Interviewer: The target is a glucosamine-phosphate N-acetyltransferase from an unclassified Parcubacteria bacterium: MSSGHGWRYRPVIIREMHVEDLARGFLETLQSLSTTGNLTPIEWTDVYNELRNDPVYRIFVAEEDKKVIGTITLLLERKFIHAGGMVGHIEDVAVRKGWQGQGVGRKLVEHALREAEQFGCYKVILDCGEDNVLFYEKLGFRKHEICMRRDMT

The starting design is a 63-residue minibinder: RRAAEPFLAPIDEDGNVTVYAMDENQTFHEVEATRNREARTITATYDGETYELREDEANVVFL

How does it sit?

Designer: Its strands lie against target helices and a loop. Binder Pro10 meets target Glu20, Tyr20 meets Ala23 and hydrogen-bonds to Arg24, and Met22 covers Thr40 and Pro41. Binder Gln26 rests on target Asn38 and hydrogen-bonds to Trp44 and the Leu39 backbone. Binder Phe28 contacts target Leu22, Ala23 and Pro41, while Asn59 reaches Ile42 and Val61 reaches Val19. All structures and outcomes here come from computed predictions, not measurements.

Interviewer: Every swap is in the binder, with the best design so far as the baseline. Is predicted binding worse with leucine in place of Glu5 and phenylalanine in place of Tyr20?

Designer: No, it's comparable, so the baseline stays. Phe20 gives up the hydrogen bond to target Arg24 but lies against it and Ala23, suggesting the hydroxyl is dispensable. Leu5 only grazes target Pro41 and Ile42.

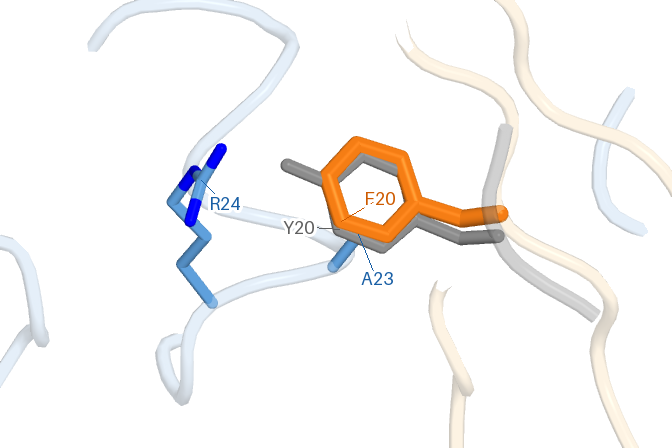
Phenylalanine in place of binder Tyr20 near target Ala23 and Arg24, with the old side chain gray, the new one orange and target residues blue. In every panel, a dashed line is a polar contact in that particular model; the text goes by what most predictions agree on, which may be fewer bonds.

Interviewer: With tyrosine in place of Thr27 and asparagine in place of Leu63, would predicted binding strengthen?

Designer: No, it would weaken sharply, with no reliable placement of the binder. Thr27 only skims target Glu28, and Leu63 skims Val19 and Glu20, so the old contacts don't explain it.

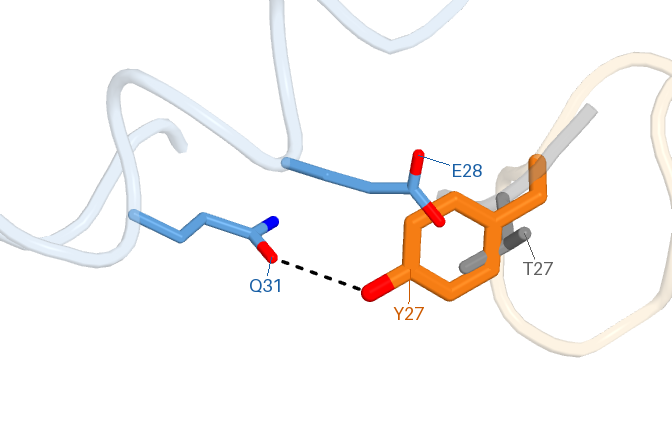
Tyrosine in place of binder Thr27, with target Glu28 and Gln31.

Interviewer: Do leucine in place of Glu5 and phenylalanine in place of Pro10 damage the modelled interface?

Designer: No, binding likely benefits, and this becomes the baseline. Pro10 meets only target Glu20, whereas Phe10 spreads across Val19, Glu20 and Ala23, plausibly burying more nonpolar surface. Leu5 makes no lasting contact, though the pair is judged together. Binder Ala58 also gains target Ile42, and Leu63 gains Glu20.

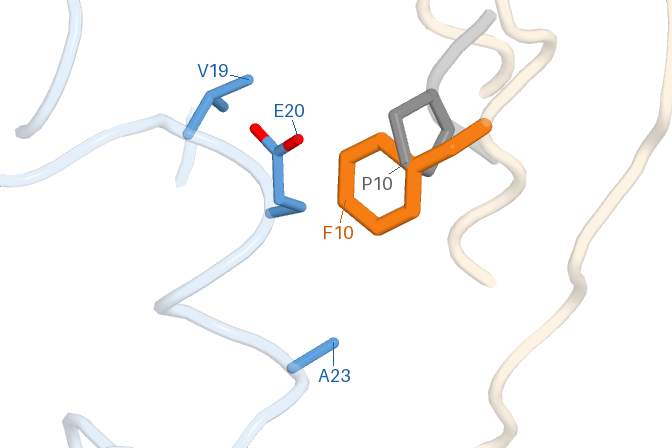
Phenylalanine in place of binder Pro10, with target Val19, Glu20 and Ala23.

Interviewer: Would leucine in place of Phe7 and lysine in place of Glu49 make a better binder?

Designer: Probably, yes, by the prediction, and both are carried forward. The contacts don't say why: position 7 brushes target Pro41 either way, and position 49 has no stable contact with either charge.

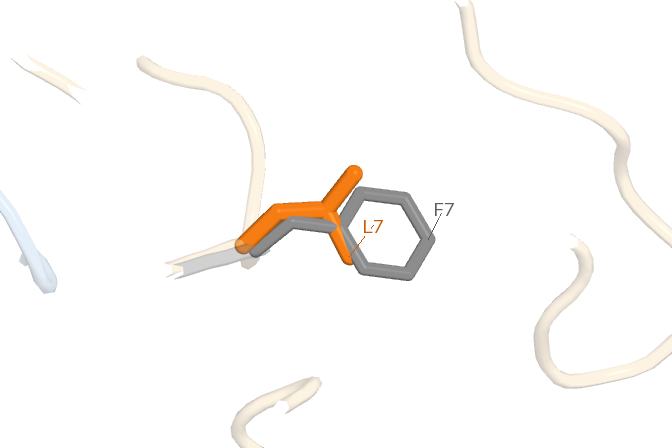
Leucine in place of binder Phe7, with no target residue close enough to draw.

Interviewer: How do leucine in place of Tyr20 and phenylalanine in place of Met22 affect predicted affinity?

Designer: Very negatively, and the binding position becomes uncertain. Leucine may cover target Ala23 and Arg24 less well than a flat ring, or rigid phenylalanine may fit Thr40 and Pro41 less well than flexible methionine.

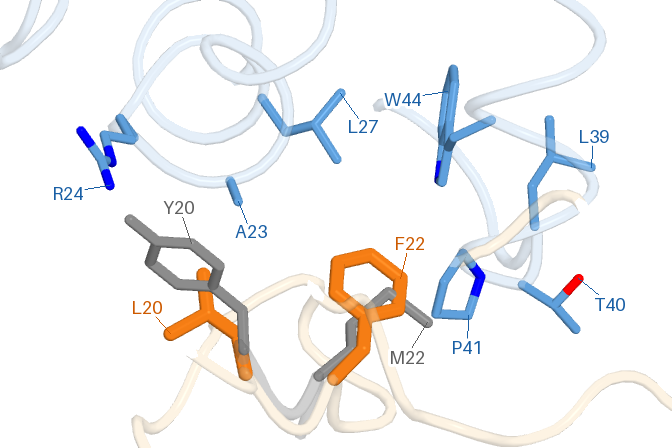
Leucine in place of binder Tyr20 and phenylalanine in place of Met22, with target Ala23, Arg24, Thr40 and Pro41.

Interviewer: Is a design with phenylalanine in place of Gln26 and serine in place of Thr27 predicted to bind worse?

Designer: Yes, much worse. Phe26 keeps target Asn38 but cannot replace the amide's hydrogen bonds to Leu39 and Trp44, the likely cost. Ser27 grazes target Glu28 as threonine does. Binder Phe28 also loses a contact it has in the baseline, with target Leu27.

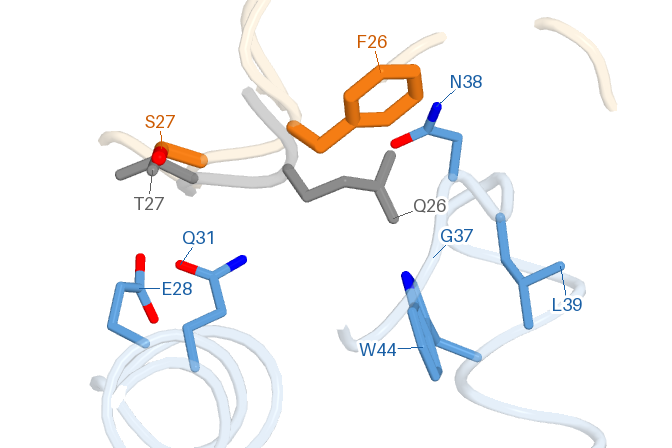
Phenylalanine in place of binder Gln26 and serine in place of Thr27, with target Glu28, Asn38, Leu39 and Trp44.

Interviewer: If the binder carried methionine in place of Leu7 and alanine in place of Gln26, would modelled binding get stronger?

Designer: No, it would weaken. Met7 still brushes target Pro41. Ala26, short and nonpolar, loses the hydrogen bonds and only skims target Leu27 and Gln31, which probably accounts for the drop. Binder Phe28 again loses Leu27.

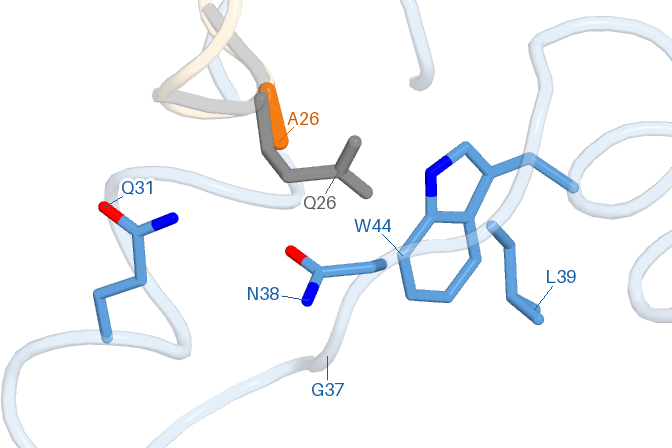
Alanine in place of binder Gln26, with target Gln31, Asn38, Leu39 and Trp44.

Interviewer: Do alanine in place of Phe10 and glutamate in place of Gln26 harm the predicted interface?

Designer: Yes, binding likely suffers badly, with no trustworthy arrangement emerging. Alanine removes the ring over target Val19 and Glu20. Glutamate has glutamine's shape but is charged and cannot donate a hydrogen bond to a backbone carbonyl. Either could be responsible.

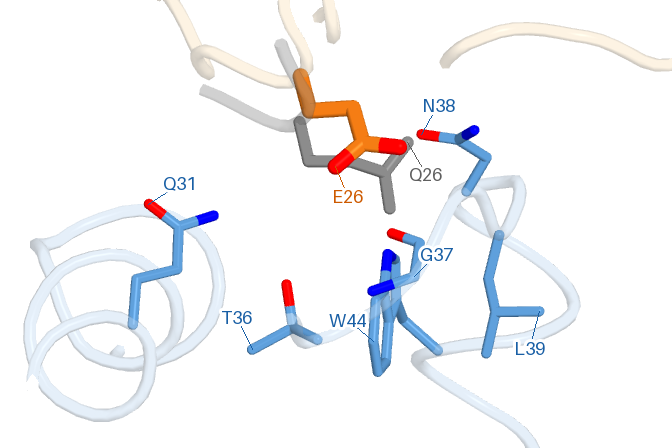
Glutamate in place of binder Gln26, with target Asn38, Leu39 and Trp44.

Interviewer: Would alanine in place of Leu5 and proline in place of Gln26 improve the binder?

Designer: Probably not; the prediction looks far worse. Ala5 loses a faint touch on target Pro41. Pro26 trades glutamine's hydrogen bonds for glancing contacts, including target Gln31, Gly37 and Trp44, and binder Phe28 loses Leu27. A new backbone hydrogen bond from binder Asn25 to target Gln31 apparently cannot compensate.

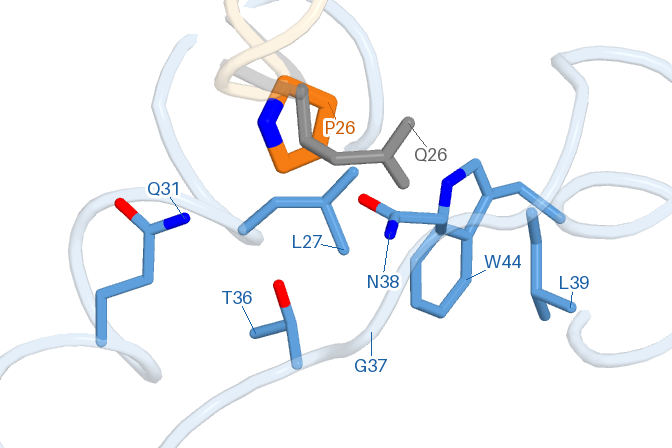
Proline in place of binder Gln26, with target Gln31, Gly37, Leu39 and Trp44.

Interviewer: What is the computed effect on affinity of alanine in place of Phe10 and leucine in place of Phe28?

Designer: Strongly negative, with no dependable docking. Phe10 covers target Val19 and Glu20, and Phe28 spans Leu22, Ala23, Leu27 and Pro41. Shrinking both probably leaves too little hydrophobic contact, though their shares can't be separated.

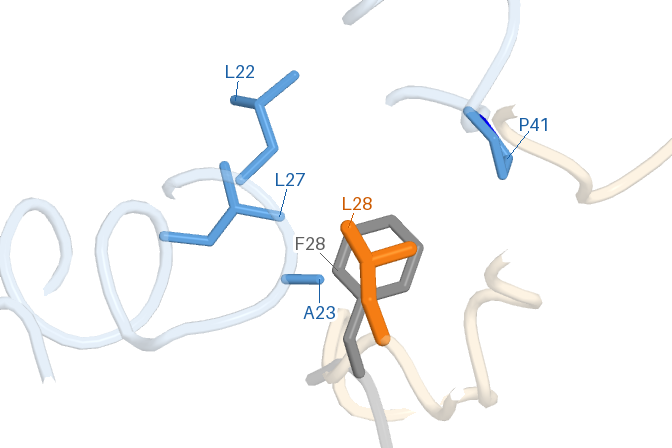
Leucine in place of binder Phe28, with target Leu22, Ala23, Leu27 and Pro41.

Interviewer: Is predicted binding worse with glutamate in place of Arg2 and isoleucine in place of Ala58?

Designer: Yes, far worse. Glu2 newly grazes target Ile42, while Ile58 meets Thr45 instead of Ile42. Binder Val61 gains target Val19, but Tyr20 loses its hydrogen bond to Arg24 and Phe28 loses Leu27. The bulkier residue at 58 may shift the whole binder.

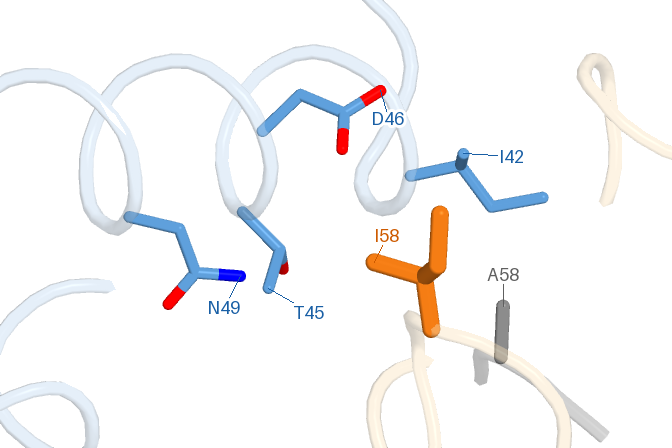
Isoleucine in place of binder Ala58, with target Ile42 and Thr45.

Interviewer: With phenylalanine in place of Pro6 and tyrosine in place of Phe10, would modelled binding strengthen?

Designer: No, it would weaken greatly, leaving the placement unclear. Pro6 only brushes target Pro41 but may shape its own loop. Alternatively, tyrosine's hydroxyl may be unwelcome near target Val19 and Glu20.

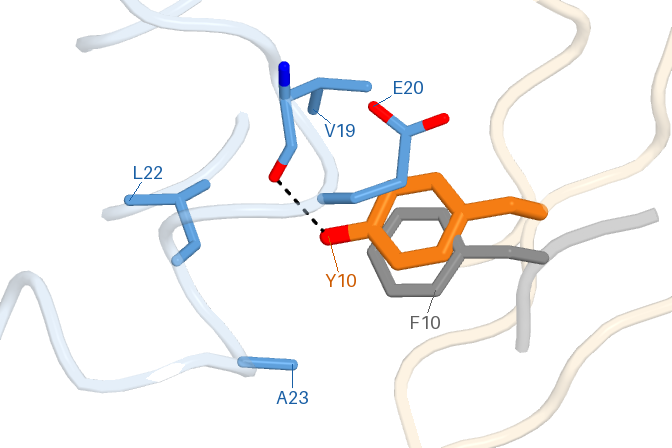
Tyrosine in place of binder Phe10, with target Val19, Glu20, Leu22 and Ala23.

Interviewer: Do phenylalanine in place of Leu8 and phenylalanine in place of Tyr20 damage the computed interface?

Designer: Yes, binding likely suffers severely, and no convincing complex forms. Phe20 was tolerated earlier, so suspicion falls on position 8, where leucine skims target Pro41 and Thr45 and a ring may be too bulky.

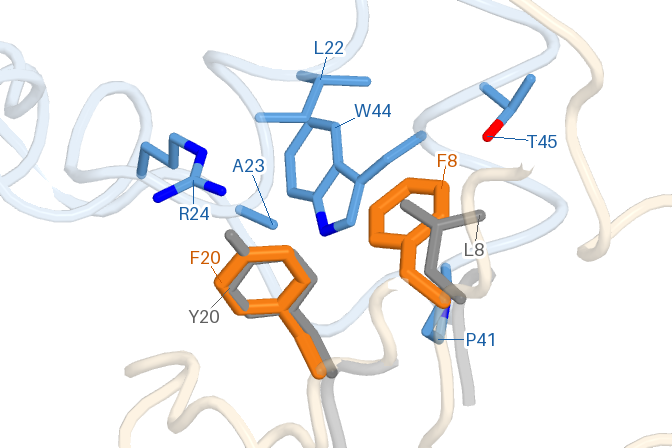
Phenylalanine in place of binder Leu8 and Tyr20, with target Ala23, Arg24, Pro41 and Thr45.

Interviewer: Would phenylalanine in place of Tyr20 and glycine in place of Ala58 make the binder better?

Designer: Probably, yes; predicted binding improves, and both join the baseline. Phe20 lies against target Ala23 and Arg24 without the hydrogen bond, and Gly58 eases away from Ile42. Glycine may relax its loop, but the contacts offer no clear explanation.

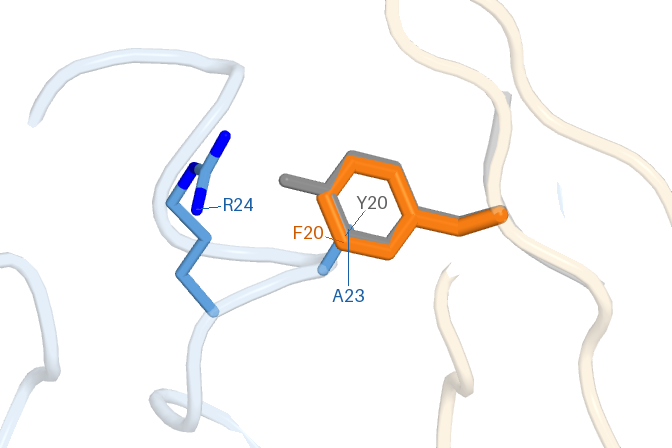
Phenylalanine in place of binder Tyr20, with target Ala23 and Arg24.

Interviewer: How do aspartate in place of Arg1 and asparagine in place of Ala3 affect predicted affinity?

Designer: Positively, so this is the new baseline. Position 1 has no lasting contact either way, but Asn3 reaches target Ile42, which alanine does not, and binder Thr27 settles against target Glu28. That added coverage may help, though neither swap is isolated.

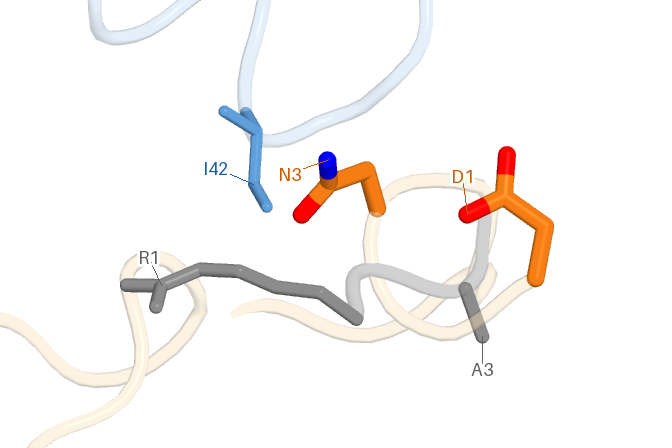
Aspartate in place of binder Arg1 and asparagine in place of Ala3, with target Ile42.

Interviewer: Is a design with threonine in place of Met22 and lysine in place of Phe28 expected to bind worse?

Designer: Yes, much worse, without a credible binding position. Threonine is probably too short to cover target Thr40 and Pro41, and lysine brings charge to the nonpolar patch of Leu22, Ala23, Leu27 and Pro41.

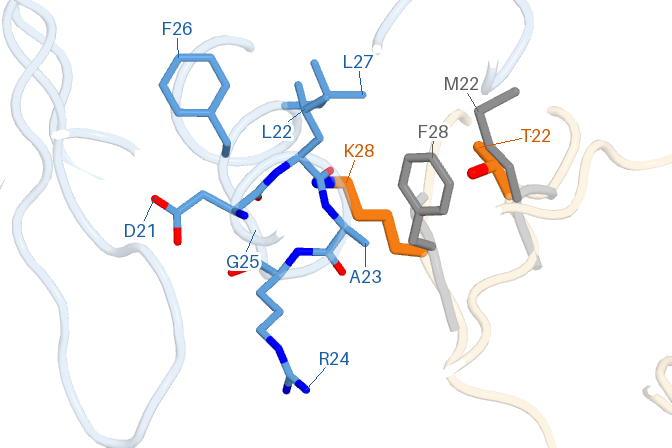
Threonine in place of binder Met22 and lysine in place of Phe28, laid onto the baseline's pose, with target Leu22, Ala23 and Leu27.

Interviewer: If the binder carried leucine in place of Asn3 and phenylalanine in place of Leu8, would predicted binding get stronger?

Designer: No, it would weaken sharply. Leu3 keeps target Ile42, and Phe8 presses on Leu22, Pro41 and Thr45, more contact than leucine makes. But binder Thr27 loses target Glu28 and Phe28 loses Leu27, so the ring may wedge the surfaces apart, consistent with the earlier Phe8 design.

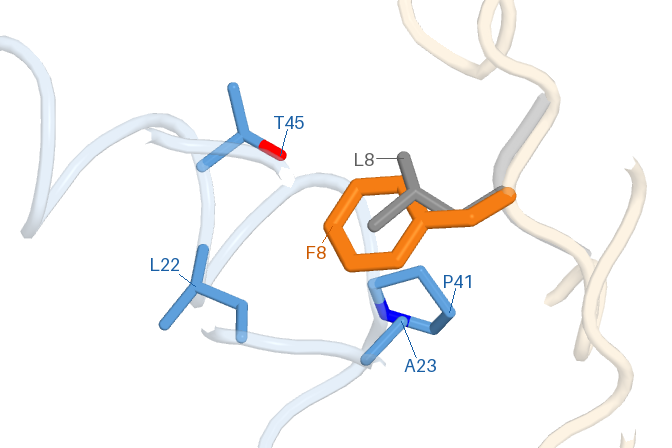
Phenylalanine in place of binder Leu8, with target Leu22, Ala23, Pro41 and Thr45.

Interviewer: Do tyrosine in place of Phe20 and proline in place of Gln26 damage the modelled interface?

Designer: Yes, binding likely suffers. Tyr20 regains its hydrogen bond to target Arg24, but Pro26 again exchanges those to Leu39 and Trp44 for light touches, probably the greater loss.

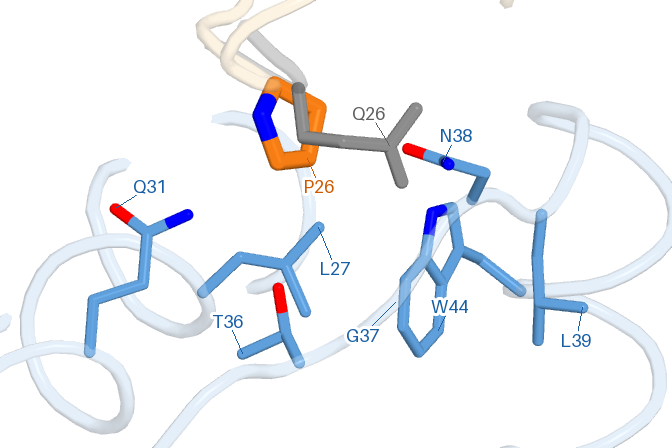
Proline in place of binder Gln26, with target Gln31, Gly37, Leu39 and Trp44.

Interviewer: Which design comes out best?

Designer: The one carrying Asp1, Asn3, Leu5, Leu7, Phe10, Phe20, Lys49 and Gly58. It is predicted to bind far better than the start, with a confidently modelled interface. Its sequence is: DRNALPLLAFIDEDGNVTVFAMDENQTFHEVEATRNREARTITATYDGKTYELREDEGNVVFL

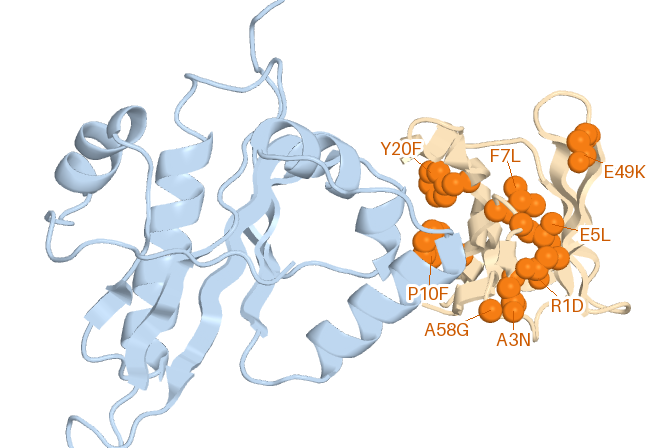
The whole final complex, with the target pale blue, the binder pale orange and side chains that differ from the start as orange spheres.

Interviewer: What does this target want from a binder?

Designer: The predictions favor a hydrophobic center: binder Phe10 over target Val19, Glu20 and Ala23, Phe28 across Leu22, Ala23, Leu27 and Pro41, and flexible Met22 over Thr40 and Pro41. Binder position 20 suits an aromatic ring against Ala23 and Arg24, with no hydroxyl needed. Binder Gln26 supplies the polar anchor, a neutral amide bonding to target Trp44 and the Leu39 backbone; every design replacing it fares worse. At the edges, binder Asn3 and Asn59 meet target Ile42, and Thr27 meets Glu28.

Since the swaps come in pairs, individual blame is inferred. Still, the predictions favor avoiding extra bulk at binder positions 8, 27 and 58, alanine or tyrosine at 10, smaller or charged residues at 28, and new contacts that pull Phe28 away from target Leu27.